Engineer: The binder covers a largely hydrophobic stretch of strands, bordered by loops and helices, on a pyridoxamine 5'-phosphate oxidase-related FMN-binding protein from Halobacteria.

The target: MEIVENTLESSIDEVLARPLFCFLGTTAPTGEPRVSPLWFLWEDEYVWILGDTVGKSYTGRIEARPESAVAVVDAEPTSGRVHHVGMRGRAELVALDADRVRRLLGNYLGDDPDQWDPRFVDLDPERWSFVRFSPETVVARDQSFAPSLADE

The starting minibinder: MEKREYSEEEFKKIYEGILHETHQVMGFDIDPNSPEFVEVTMGLVMQFAQIYMVKEQYKKFLNYVLENMTEEQRKIFEESKDEMNLIAYEFIN

Here is the predicted structure of the unmutated complex.
Amino acid sequence: MEIVENTLESSIDEVLARPLFCFLGTTAPTGEPRVSPLWFLWEDEYVWILGDTVGKSYTGRIEARPESAVAVVDAEPTSGRVHHVGMRGRAELVALDADRVRRLLGNYLGDDPDQWDPRFVDLDPERWSFVRFSPETVVARDQSFAPSLADE
Amino acid sequence: MEKREYSEEEFKKIYEGILHETHQVMGFDIDPNSPEFVEVTMGLVMQFAQIYMVKEQYKKFLNYVLENMTEEQRKIFEESKDEMNLIAYEFIN
């Protein structure tokens, strides 16, 4: 991947390690852009997303058109902190890896799987796949601003 | 970092900040009645609640956002649920 711009004081990896959402951009068959806000794992320089190939439309869009974008944004409007990572690249569906599923879900649900909602325990590998997004270009920006001191 | 409670005045500022960030992600001239605008906006709403807000306020904050969007945007949100991580949506419902 090529880092086109980086104005973050912290590393890109530090932003992508937080349990934020990613915003997966894909193209519908009609040519319309769609954006899917999803849980993700940043690992091995890929964005990994759990994809329900039966219930979620973005998986079919990826199979038809792999050109994709991912944005990750840590926006806290009361302090005005905004860290933005925008990526362009390609996505594909790949088979689940049980250890990677556990690492992804652990970021959001905690490290003890016995505490998780039972829906996450037995993901059907014939139905579920990873969306693996491969970034080709990365732009990282500190877009922080001073919040309004008073509402006039 | 500890999650906290937010006032209703803060809900307003948070939502306004999220709308601003939606334009930063998608471009200033994006149609606010497009599916992608609503998808990004609601993703940022759900993300903010998950990271920064106490669970006891999730439904109140979501209802604030829904009451402050247009009827067309609410309809788009209902039609866009299959774009979202279902658990994240249920997490704030």
């Amino acid at each position: 991947m090529e880092i086109v711009e980086n104005t973050l004081e912290s590393s890109i990896d530090e932003v992508l390690a937080r349990p934020l959402f990613c915003f997966l951009g894909t193209t519908a068959p009609t040519g319309e852009p769609r954006v899917s806000p999803l849980w993700f794992l940043w690992e091995d320089e890929y964005v990994w997303i759990l994809g329900d190939t039966v219930g979620k439309s973005y998986t079919g869009r990826i199979e038809a058109r792999p050109e994709s974008a991912v944005a990750v944004v840590d926006a806290e409007p009361t302090s005005g902190r905004v860290h933005h990572v925008g990526m362009r690249g390609r996505a594909e569906l790949v088979a689940l890896d049980a250890d990677r599923v556990r690492r992804l879900l652990g970021n959001y649900l905690g490290d003890d799987p016995d505490q998780w909602d039972p829906r996450f325990v037995d993901l059907d590998p014939e139905r579920w796949s990873f969306v693996r997004f491969s970034p080709e270009t990365v732009v990282a920006r500190d877009q922080s601003f001073a919040p309004s001191l008073a509402d006039e | 970092m500890e999650k906290r409670e937010y006032s209703e005045e803060e809900f307003k500022k948070i939502y306004e900040g999220i709308l601003h960030e939606t334009h930063q992600v998608m471009g200033f001239d994006i149609d606010p009645n497009s599916p992608e605008f609503v998808e990004v906006t609601m993703g940022l709403v759900m993300q903010f609640a998950q990271i920064y807000m106490v669970k006891e306020q999730y439904k109140k904050f979501l209802n604030y956002v829904l009451e402050n969007m247009t009827e067309e945007q609410r309809k788009i949100f209902e039609e866009s649920k299959d774009e979202m991580n279902l658990i994240a949506y249920e997490f704030i419902n």

Analyst: All structures and outcomes are computed rather than measured, with each effect inferred by comparing predicted interfaces.

Engineer: What about E9N/K12R, at helix 1 positions without lasting target contact?

Analyst: The pair is predicted to be harmless. Neither replacement engages the target either, and the start remains the running best.

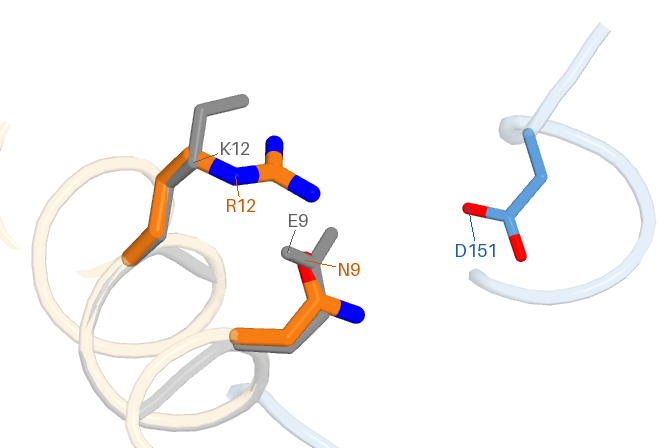
E9N/K12R with target D151, showing old side chains in gray, new in orange and target residues in blue. Here and below, any dashes link polar atoms that lie close in one sampled model; the discussion ignores those that don't recur across predictions.

Engineer: And Y52D/D82Y/E83H? Y52 hydrogen-bonds to target D74 and R81, D82 grazes the surface, and E83 salt-bridges target R34 and R61.

Analyst: Computed binding goes down. Those bonds disappear, and binder D52 sits near the likewise negative target E76. Lost pairing and repulsion may both contribute.

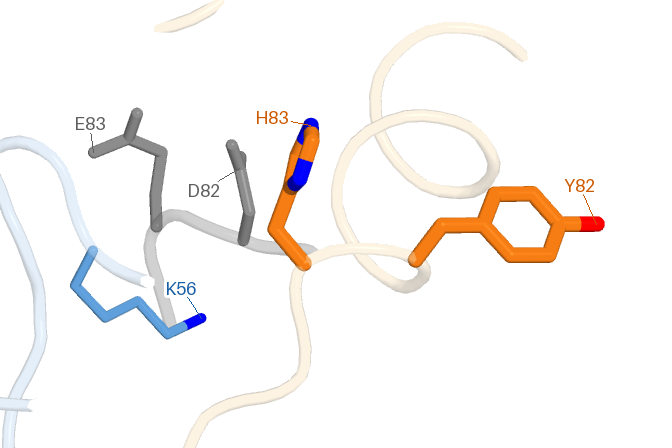
E83H/D82Y with target K56, the old binder overlaid on the new pose.

Engineer: G43Y/Q47M/I51A changes helix 2. G43 makes little contact, Q47 hydrogen-bonds to the backbone of target F21 and V73, and I51 rests on target L20.

Analyst: The modelled interface deteriorates sharply. Binder Y43 gains packing, but methionine cannot supply glutamine's hydrogen bonds, a plausible cause among the three substitutions.

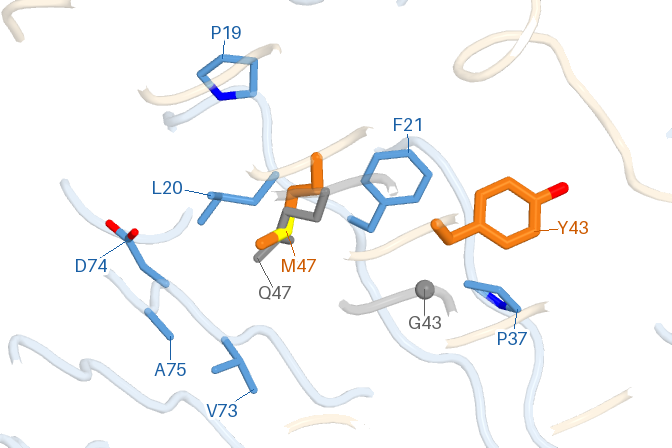
Q47M/G43Y around target F21, P37 and V73.

Engineer: E9V/Q47I/A88M replaces that glutamine and two residues away from the interface.

Analyst: It is computed to be unfavorable. Isoleucine still lies against target L20 and F21, suggesting that packing cannot replace the backbone bonds.

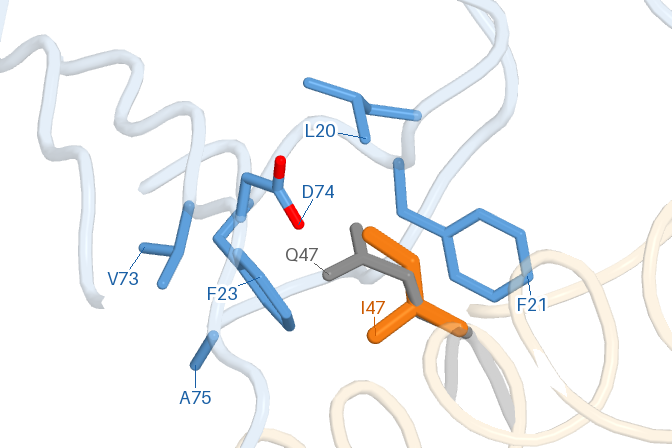
Q47I beside target L20, F21 and V73.

Engineer: How about Q47Y/I87N, where I87 touches target W39?

Analyst: That is predicted to be very damaging, although tyrosine hydrogen-bonds to target V73, D74 and A75. The bond to target F21 is lost, and asparagine meets target F120 instead of W39. Either could matter.

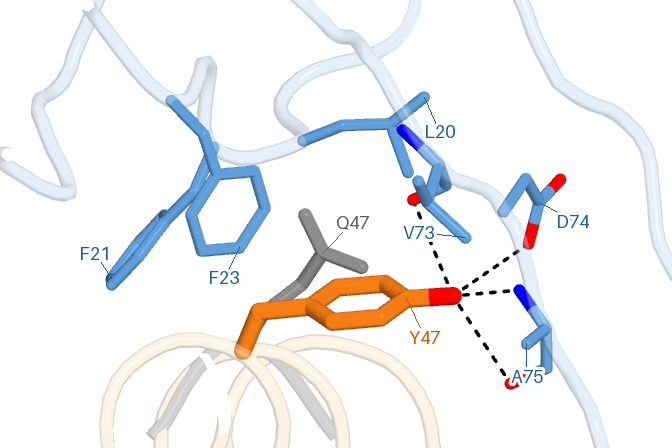
Q47Y with target F21, V73, D74 and A75.

Engineer: E21D/I51G/I87V shortens residues touching target V73, L20 and W39, respectively.

Analyst: It is predicted to be tolerated, so the start stays the running best. Valine contacts target F21 and W39, perhaps offsetting packing lost at the other two positions.

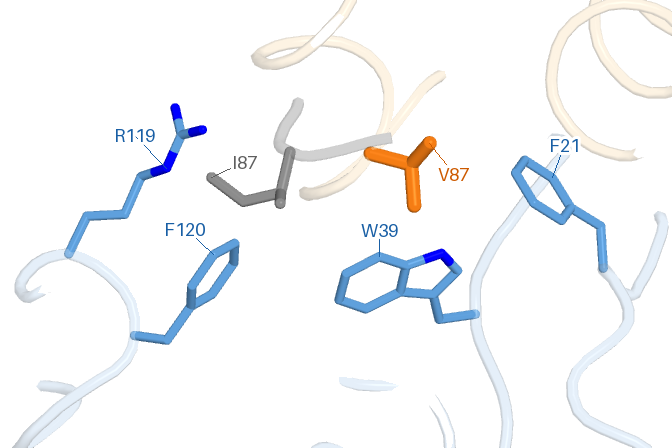
I87V with target F21 and W39.

Engineer: What does Q24V do? This helix 1 glutamine only brushes target Q143.

Analyst: Computed binding goes up, making this variant the running best. Valine settles against Q143, while binder E21 shifts onto target P77 and F145. A compact hydrophobic side chain seems to fit more snugly.

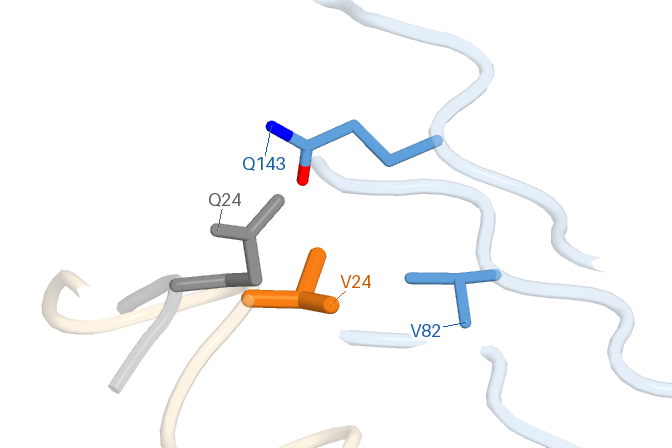
Q24V near target V82 and Q143.

Engineer: And L44D/M46R/Q50R? L44 covers target F23 and V73, M46 and Q50 touch target F21, and Q50 hydrogen-bonds to target W39.

Analyst: It is predicted to be severely harmful. No reliable bound arrangement emerges, probably because charges are costly to bury against this hydrophobic patch.

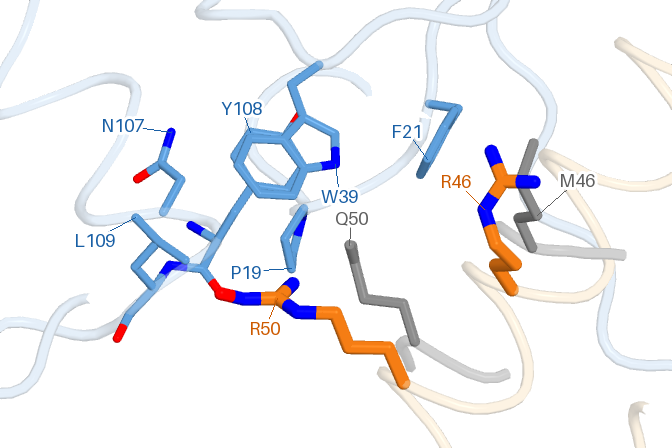
Q50R/M46R with target F21, W39 and Y108.

Engineer: H20L/Q47I/Q50W replaces both hydrogen-bonding glutamines, plus a histidine lying against target F145.

Analyst: Computed binding goes down steeply. Tryptophan reaches target Y108, but leucine loses contact and the glutamines' bonds vanish. Added bulk apparently cannot compensate.

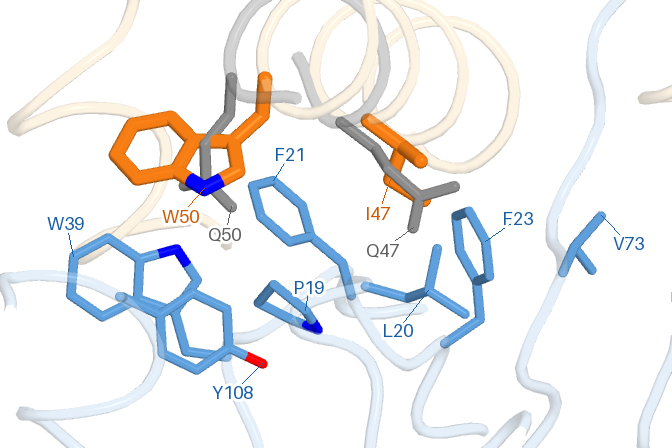
Q47I/Q50W among target F21, F23, W39 and Y108.

Engineer: In K13R/E83A/E90K, the old residues form salt bridges with target E152, R61 and R119, respectively.

Analyst: The modelled interface deteriorates. Alanine touches target K56 and lysine reaches target Y108 and L109, but all three bridges are gone, which likely outweighs those contacts.

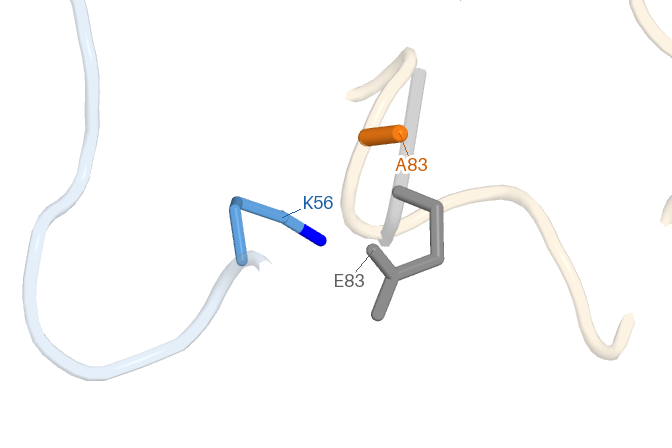
E83A with target K56, the old binder overlaid on the new pose.

Engineer: What about Q50M/I87V/F91L? Q50 and I87 both meet target W39, and F91 leans on target L109 and F120.

Analyst: Computed binding holds about level, and the Q24V variant remains the running best. All three replacements contact W39, so hydrophobic packing may make up for the lost hydrogen bond.

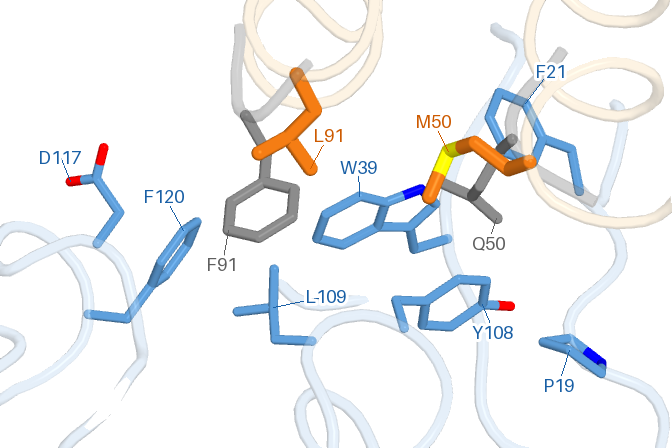
Q50M/F91L around target F21, W39 and F120.

Engineer: L44Y/Q50Y puts rings where leucine meets target F23 and V73, and glutamine meets target F21 and W39.

Analyst: The pair is predicted to be damaging. Binder Y44 keeps leucine's partners, while Y50 leaves glutamine's for target Y108. The rings may be too bulky here.

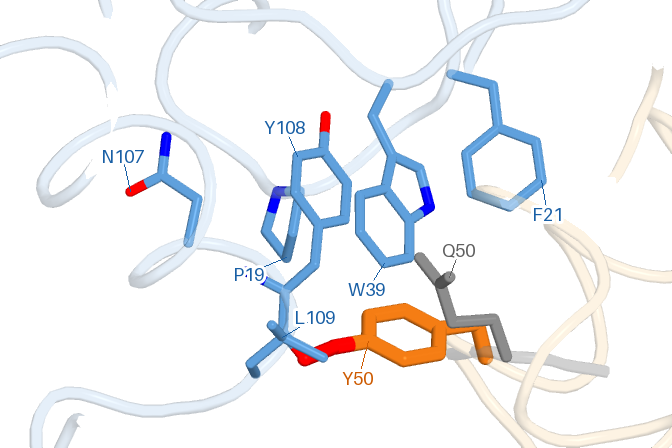
Q50Y with target F21, W39 and Y108.

Engineer: And E39N/K81Q/N85G? E39 salt-bridges target R34, K81 skims target K56, and N85 contacts target P37 and L38.

Analyst: This is predicted to be advantageous and becomes the running best. Binder N39 loses the bridge but keeps a hydrogen bond to target V35, and G85 makes little contact. The backbones of binder Q81 and D82 now bond to target K56 and S57. Glycine's flexibility might permit that, though no substitution is isolated.

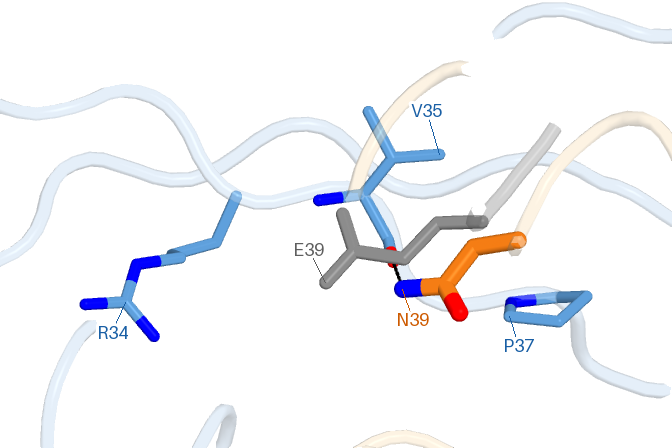
E39N beside target R34, V35 and P37.

Engineer: How does E21F/L44F fare? E21 now touches target A75, and L44 still covers target F23 and V73.

Analyst: It is computed to be unfavorable. Both new rings contact V73, which binder V25 no longer reaches, so crowding is a possible reason.

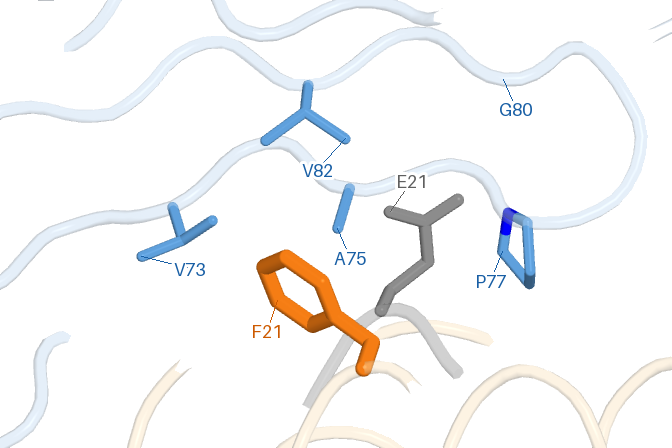
E21F with target V73, A75 and V82.

Engineer: E21I/D82E replaces that same glutamate and the aspartate bonded to target S57.

Analyst: The modelled interface improves, and both substitutions are kept. Isoleucine nestles among target A75, P77, V82 and F145, while binder E82 loses the bonds to S57. The hydrophobic fit is the likelier contributor, though neither change appears alone.

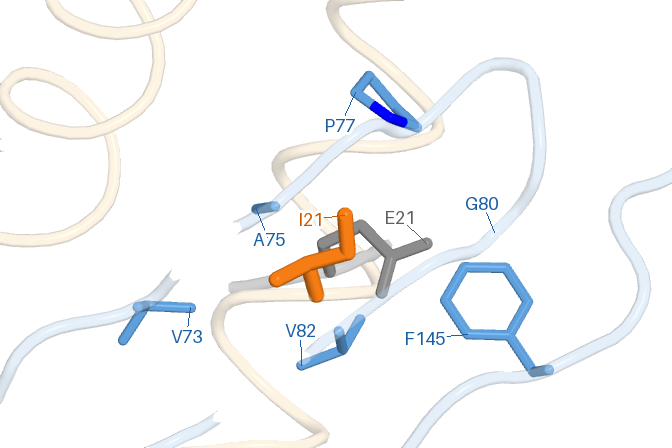
E21I among target A75, P77, V82 and F145.

Engineer: Which design is best overall?

Analyst: The one carrying E21I/Q24V/E39N/K81Q/D82E/N85G, with computed binding far above the start: MEKREYSEEEFKKIYEGILHITHVVMGFDIDPNSPEFVNVTMGLVMQFAQIYMVKEQYKKFLNYVLENMTEEQRKIFEESQEEMGLIAYEFIN

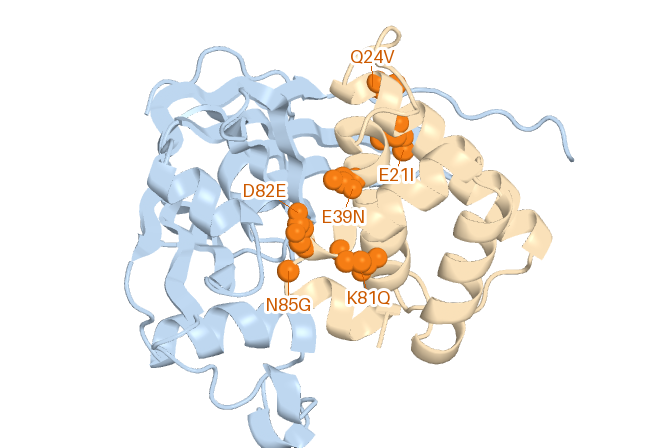
The final complex, target pale blue and binder pale orange, with side chains changed from the start as orange spheres.

Engineer: What does this target want from a binder?

Analyst: The predictions favor branched hydrophobic residues at binder positions 21 and 24, with L44 and M46 covering target F23 and F21. They favor glutamine at 47, bonding to the target's backbone: every variant replacing it fares worse, though always with other substitutions. Around the edge, they favor binder Y52 and E83 pairing with target arginines, and isoleucine or valine at 87 against target W39. Position 50 accepts glutamine or methionine. Judging from combined substitutions, they disfavor charges on the central hydrophobic patch and aromatic rings at binder positions 44, 47 and 50.